# Design review: a nanobody against an SCP-2 sterol transfer family protein

The target is an SCP-2 sterol transfer family protein from Alphaproteobacteria.

Target sequence: MKELRCILFTDLEVLAAILDRRRKLNEPLPDGQVTGLRLEMSQGTRCTLLIDGGKHSLTIPEAELQAALLAHCMTKKVPLPAEADKSVYLIRGRATLMMTMNFNKSARLVSMVEERADSLPH

Starting nanobody, numbered sequentially along its chain: DVQLVESGGGLVQAGGSLRLSCAASGFTGIIYKSYWGRQAPGKGREWVSDIDAEDGDTYYASSVKGRFTISRDNAKNTLYLQMNNLKPEDTALYYCVKLIFQGGKAMLVWGQGTQVTVSS

Modelled complex:
Amino acid sequence: MKELRCILFTDLEVLAAILDRRRKLNEPLPDGQVTGLRLEMSQGTRCTLLIDGGKHSLTIPEAELQAALLAHCMTKKVPLPAEADKSVYLIRGRATLMMTMNFNKSARLVSMVEERADSLPH
Amino acid sequence: DVQLVESGGGLVQAGGSLRLSCAASGFTGIIYKSYWGRQAPGKGREWVSDIDAEDGDTYYASSVKGRFTISRDNAKNTLYLQMNNLKPEDTALYYCVKLIFQGGKAMLVWGQGTQVTVSS
């Protein structure tokens, strides 16, 4: 038996999550104004902050993005099962924390909804 | 255009107090978080404090905890930083930063800053 939970984040929540984690780790602010955010799925999910209208960019690797989203859930008191496998996907242009729990029992499986990632902003 | 204007900086003796203000204008969207940051001469930028617009949760850097207080007045769209027991190490350009949603985009917007100088 498997359980699947998906938590979808707005671009605002993604940016806040990244900034909050960097703040807690005493890491510096982005150099310049963040004027946009781009989410991509290639070999993993990553986030690129557009700086000063795209003149510069800061790429947030998947491991940092996942850690930031998990920390944001903890701050917002969203339940995070310790035994769940966790990964980040892009679903309909939104960062998505997927949590899969495999109960070691014979049971019906929870079907995943799989959709083509859409990287274009609306 | 969103504009952030800081005020309340100046020269103060160690042990003194200042209150910084940040007024926001030209804003039509959602403010998600507001921050105070600072940059000392010859050093990188650092976070000082922040406040969550939704639940009012606050954060303080360990170097200012217990001495500085962030607050806001939503009716006046103004952010404050009360700075007590100031030390020479607090000398920096202080700037407000806001995480906003406007025009369908998440953006991080910076003010120009206000200078705080603490003499020994």

All structures and binding outcomes here are computational estimates, and none has been measured.

## CDR3 beside the target's strand and helix

Against the starting design, M107L is predicted to leave binding about unchanged. The binder's Met107, in CDR3, rests against Thr35 in a target strand, and leucine does the same. One nonpolar side chain appears to stand in for the other, and the starting design remains the current lead.

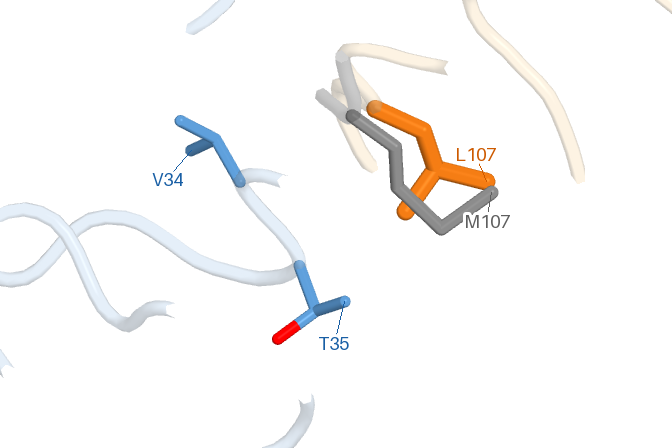
M107L beside target Val34 and Thr35, with the old side chain in gray, the new one in orange and target residues in blue. Dashes in these pictures mark polar contacts in a single prediction; some don't hold up in repeat predictions, and the text doesn't count them.

M107K seems to hurt predicted binding. The lysine mutant cannot be placed reliably on the target, so its contacts are unknown. A charged group may be a poor substitute for methionine's nonpolar contact with target Thr35.

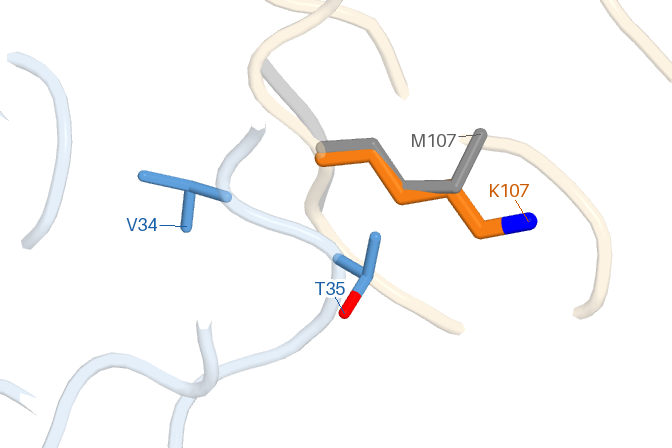
M107K with target Val34 and Thr35.

If A106R is made, the current lead is expected to remain the better binder. Ala106 of CDR3 fits against Asp11 and Leu12 in a target helix. Arginine might in principle pair with that aspartate, but the mutant has no dependable modelled position, and the long side chain may simply lack room.

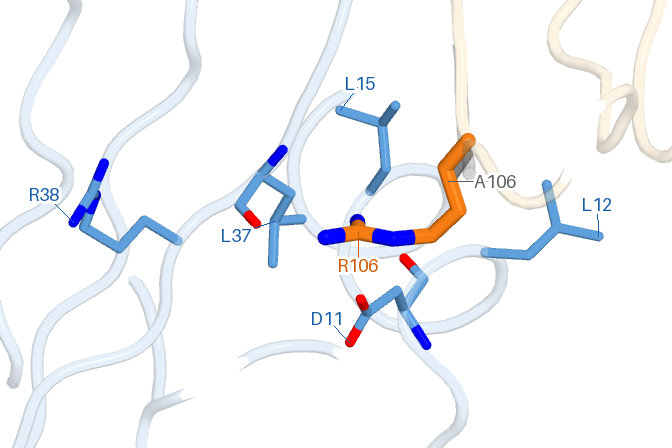
A106R laid onto the earlier design's pose, with target Asp11, Leu12, Leu15, Leu37 and Arg38.

Compared with the current lead, A106L is predicted to give a poorer binder. What becomes of alanine's contacts with target Asp11 and Leu12 is uncertain, as is the whole binding geometry. Since uncharged leucine also loses ground, size is a likelier obstacle than charge.

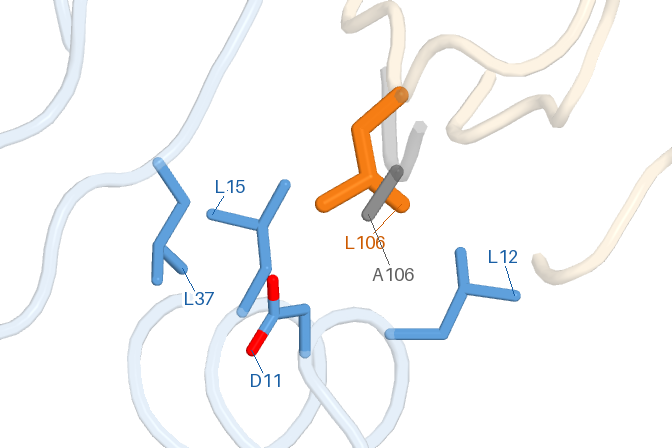
A106L with target Asp11, Leu12, Leu15 and Leu37.

K105I appears to help modelled binding, and this mutant becomes the current lead. Lys105 of CDR3 only grazes target Thr35, while isoleucine brushes both Thr35 and Gly36. Such light contacts explain little. Removing a charge may help, or the β-branched side chain may favor an extended backbone alongside the target's strand.

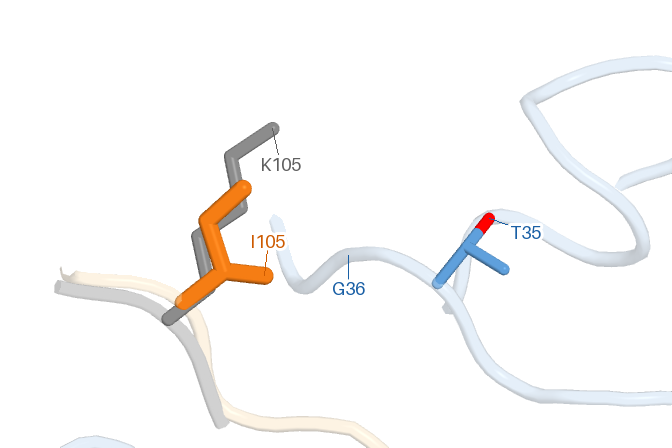
K105I beside target Thr35 and Gly36.

## The base of CDR3 and the nonpolar center

With V97Y, the current lead is predicted to be far outperformed, and the mutation is carried forward. Val97, at the base of CDR3, has no consistent contact with the target, whereas tyrosine just reaches Leu29 in a target loop.

Elsewhere, binder Leu99 gains packing against target Leu19, and binder Lys33 is no longer near the like charge of target Arg23. Framework Trp47, however, loses its contact with target Leu19 and its hydrogen bond to the backbone of target Glu27. The large gain may owe more to a resettled interface than to the tyrosine's own light touch.

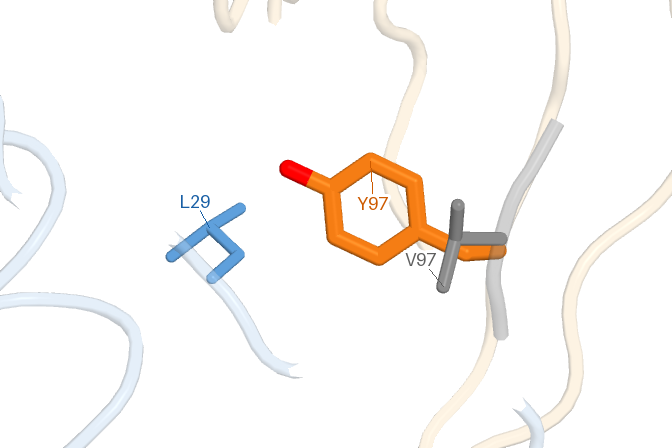
V97Y beside target Leu29.

Against the current lead, K33H+D55Y+L99M is predicted to leave a far poorer binder. In the lead, CDR1 Lys33 forms a salt bridge with target Asp20, CDR2 Asp55 skims target Lys76, and CDR3 Leu99 lies against target Leu15, Ala16 and Leu19. The mutant yields no trustworthy arrangement. Mostly neutral histidine would probably forfeit the salt bridge, but the loss cannot be assigned to any one mutation.

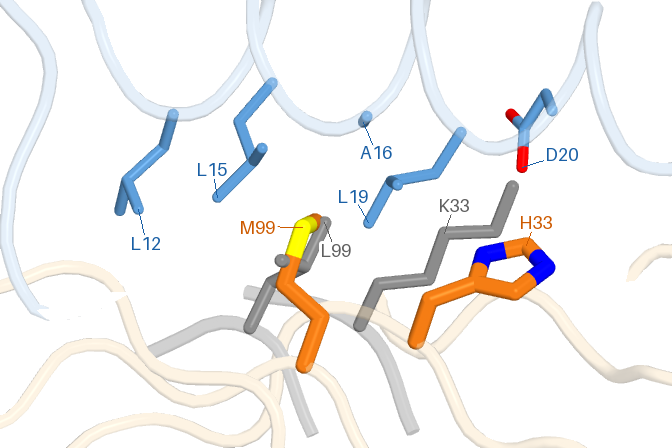
L99M and K33H with target Leu12, Leu15, Ala16, Leu19 and Asp20.

D55Q+A106L+M107N seems to hurt predicted binding severely. Beforehand, binder Asp55 lightly touches target Lys76, binder Ala106 sits against target Asp11 and Leu12, and binder Met107 grazes target Leu15, Val34 and Thr35. The new contacts cannot be established. A106L is a suspect because it is unfavorable alone, though the other mutations may contribute.

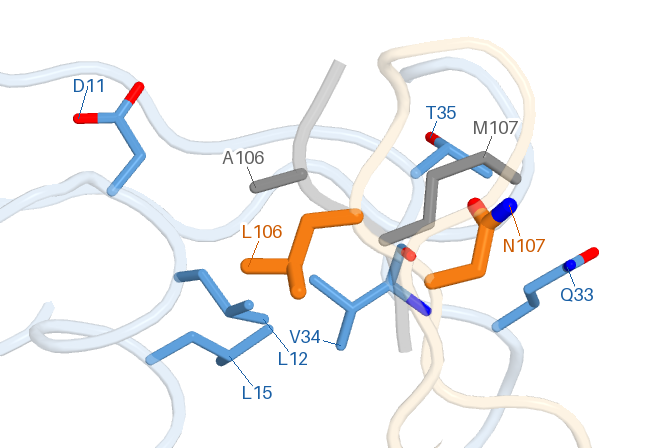
A106L and M107N with target Asp11, Leu12, Leu15, Gln33, Val34 and Thr35.

If L108Y goes ahead, the current lead is expected to be the better binder by far. Leu108 of CDR3 nestles against target Leu19, Pro30 and Val34, and its backbone hydrogen-bonds to that of Val34. The tyrosine mutant has no well-defined fit. Its larger, polar-tipped ring plausibly crowds this nonpolar site and disturbs the backbone pairing.

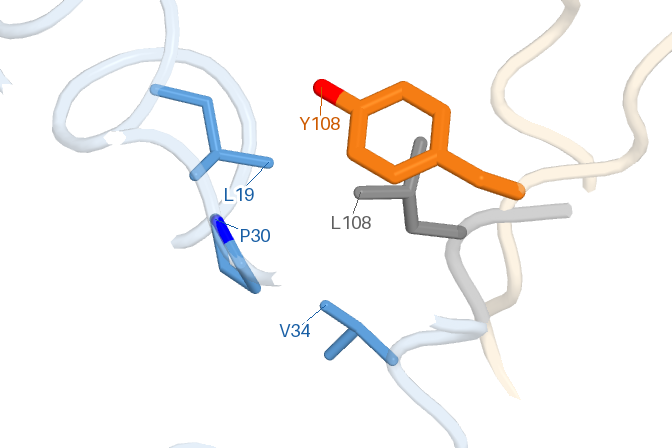
L108Y with target Leu19, Pro30 and Val34.

Relative to the current lead, L99S is predicted to weaken binding greatly. The binder's leucine covers target Leu15, Ala16 and Leu19, while serine makes only glancing contact with target Leu12. Small and polar, it probably leaves this hydrophobic helix face poorly covered.

Binder Trp110 also loses a backbone hydrogen bond to target Gln33. A hydrogen bond gained from binder Arg45 to the backbone of target Pro30, and firmer packing of binder Tyr97 against target Leu29, evidently do not compensate.

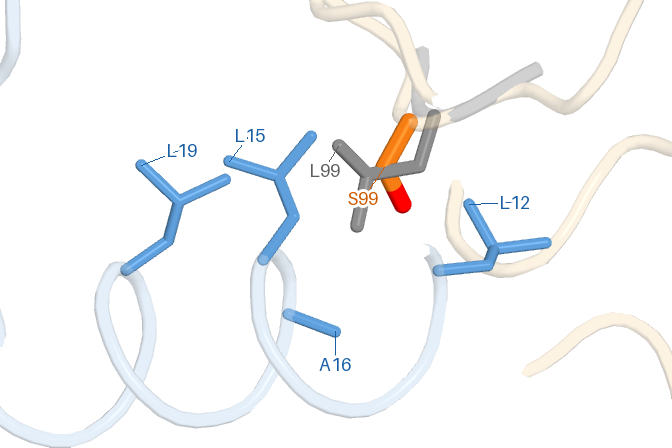
L99S with target Leu12, Leu15, Ala16 and Leu19.

## CDR1 and CDR3 along the target's helix

Y35L+Y97I+F101D appears to improve computed binding, and all three mutations pass into the current lead. CDR1 Tyr35 brushes target Ala16, Leu19 and Asp20, whereas leucine there has no lasting contact. In CDR3, Ile97 touches target Leu29 lightly, as tyrosine does, and Asp101 keeps phenylalanine's contact with target Leu12.

Framework Arg45 gains a backbone-to-backbone hydrogen bond with target Leu29 and a salt bridge with target Asp31, and binder Asp50 is no longer close to target Asp20. These changes may outweigh the return of binder Lys33 toward target Arg23 and the loss of binder Tyr32's contact with target Glu13. No single mutation can be credited.

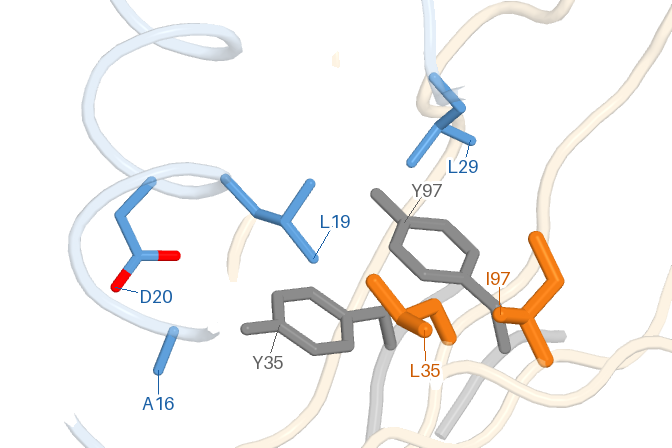
Y35L and Y97I with target Ala16, Leu19, Asp20 and Leu29.

Should L108V be made, the current lead is predicted to remain much the stronger binder. Valine keeps the packing and backbone hydrogen bond with target Val34, but trades target Leu19 and Pro30 for Leu15. Binder Leu99 also loses target Leu12 and Leu15. Taken with the tyrosine result, this suggests that the site needs leucine's particular reach and shape, and that backbone pairing alone is insufficient.

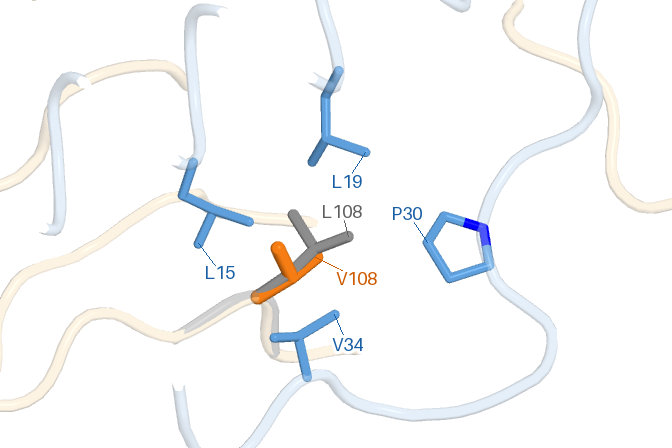
L108V with target Leu15, Leu19, Pro30 and Val34.

Against the current lead, Y32N+Y59Q+M107W is predicted to bind about equally well, and it is not kept. In CDR1, Asn32 retains tyrosine's contact with target Leu12 but not Ala16. In CDR2, Gln59 replaces packing against target Arg23 with a hydrogen bond to it. Binder Trp107 rests on target Thr35 as methionine does.

Binder Ala106 gains a backbone hydrogen bond with target Gly36, while binder Asp50 loses its salt bridge to target Arg23 and nears the like charge of target Asp20. Gains and losses may cancel.

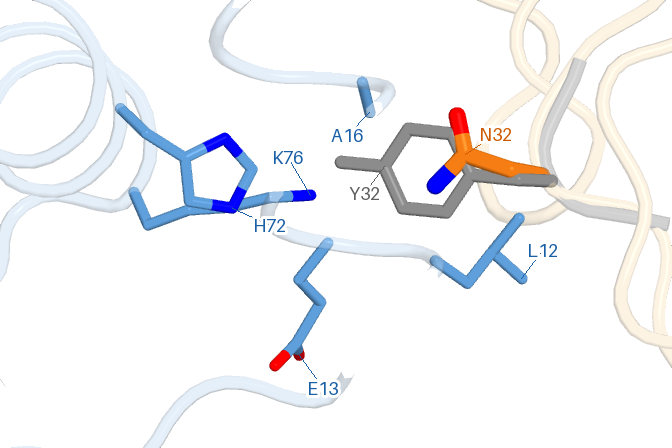
Y32N with target Leu12, Glu13, Ala16, His72 and Lys76.

L99V seems to matter little for predicted binding, so leucine stays. Valine holds on to target Leu15 and Leu19 while giving up Leu12 and Ala16. Binder Tyr32 gains a hydrogen bond to target Asp20 and contact with target His72, and binder Leu35 reaches target Leu29. Unlike serine, valine may preserve the most useful part of the hydrophobic contact.

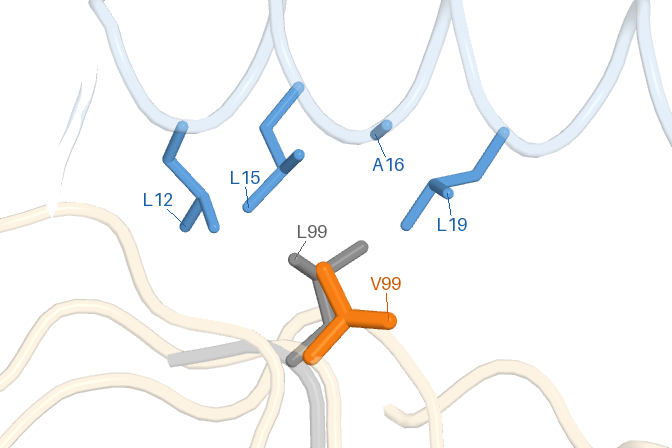
L99V with target Leu12, Leu15, Ala16 and Leu19.

If L99F is introduced, the current lead is expected to stay the better binder. Phenylalanine contacts target Ala16 and Leu19 but loses Leu12 and Leu15. Binder Leu35 picks up target Leu29, while binder Arg45 loses its salt bridge to target Asp31. The rigid ring may fit the helix less well than an aliphatic group: both serine and phenylalanine lose target Leu15, which the tolerated valine keeps.

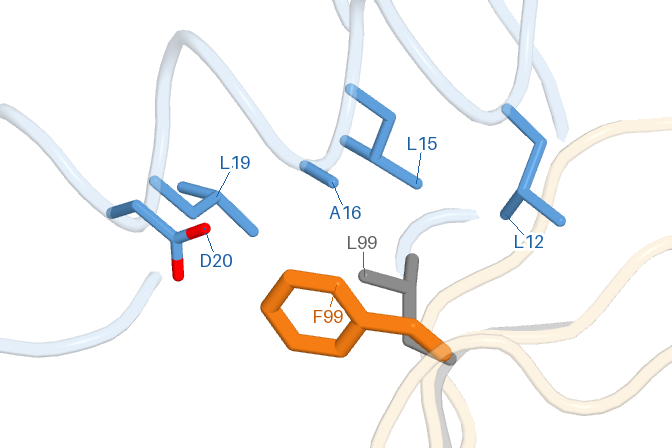
L99F with target Leu12, Leu15, Ala16, Leu19 and Asp20.

## The CDR loops around the helix's charged residues

Set against the current lead, D50E+Y59F+D101E is predicted to leave binding much the same, and it is not adopted. Glu50 in CDR2 keeps the salt bridge with target Arg23 and adds packing against it, but also approaches the negative charge of target Asp20. Binder Phe59 still lies against target Arg23, binder Glu101 still meets target Leu12, and framework Trp47 regains its hydrogen bond to the backbone of target Glu27. These conservative mutations appear to preserve the chemistry that matters.

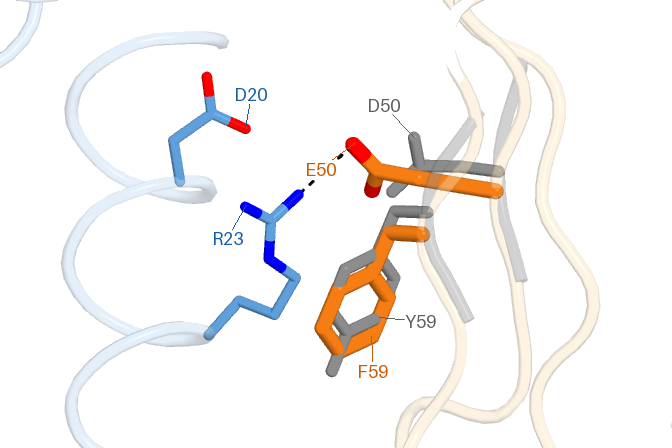
D50E and Y59F with target Asp20 and Arg23.

I31V appears to make no real difference to modelled binding, and the current lead stands. Neither isoleucine nor valine at this CDR1 position keeps contact with the target, which probably explains why trimming the side chain has so little effect.

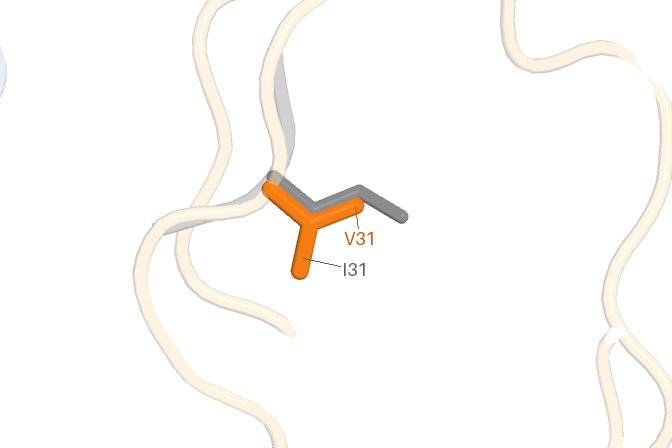
I31V, with no target residue near enough to be drawn.

If A106L is made in this background, the current lead is predicted to remain far stronger. Binder Ala106 now sits against target Asp11 and Leu15, and the leucine mutant again cannot be positioned with confidence. A penalty in both backgrounds supports the inference that there is room here only for a small side chain.

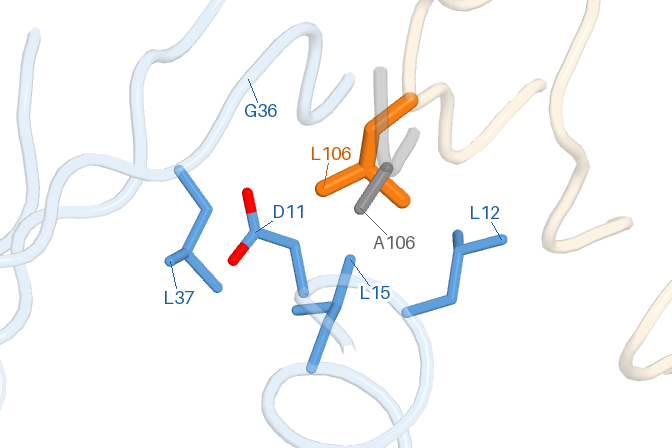
A106L with target Asp11, Leu12, Leu15, Gly36 and Leu37.

## The whole interface

The best design overall differs from the start by Y35L+V97I+F101D+K105I, with position 97 reaching isoleucine by way of tyrosine. It is predicted to bind far better than the starting nanobody, and its interface is modelled with confidence.

Final sequence: DVQLVESGGGLVQAGGSLRLSCAASGFTGIIYKSLWGRQAPGKGREWVSDIDAEDGDTYYASSVKGRFTISRDNAKNTLYLQMNNLKPEDTALYYCIKLIDQGGIAMLVWGQGTQVTVSS

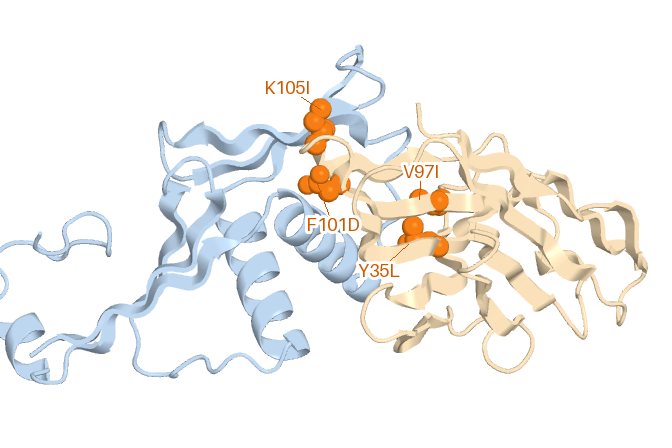
The final complex, with the target in pale blue, the binder in pale orange and side chains that differ from the start as orange spheres.

The predictions favor a binder that covers the target's nonpolar patch around Leu15, Leu19 and Val34 with closely fitting aliphatic side chains from CDR3. That means leucine at 108, with its backbone paired to target Val34, leucine or valine at 99, and a small alanine at 106. Isoleucine is preferred to lysine at binder position 105. Position 107 accepts methionine or leucine and, in a combined mutant, tryptophan. Tyrosine is strongly favored over valine at 97, while the binder's Ile97, Leu35 and Asp101 are supported only as a set.

Around this center, the favored model has framework Trp47 and Trp110 against target Leu29, and salt bridges from binder Lys33, Arg45 and Asp50 to target Asp20, Asp31 and Arg23, respectively. None of these binder residues is varied alone, so their individual worth is uncertain. The predictions argue against bulk at binder position 106, lysine at 107, serine or phenylalanine at 99, and either valine or tyrosine at 108.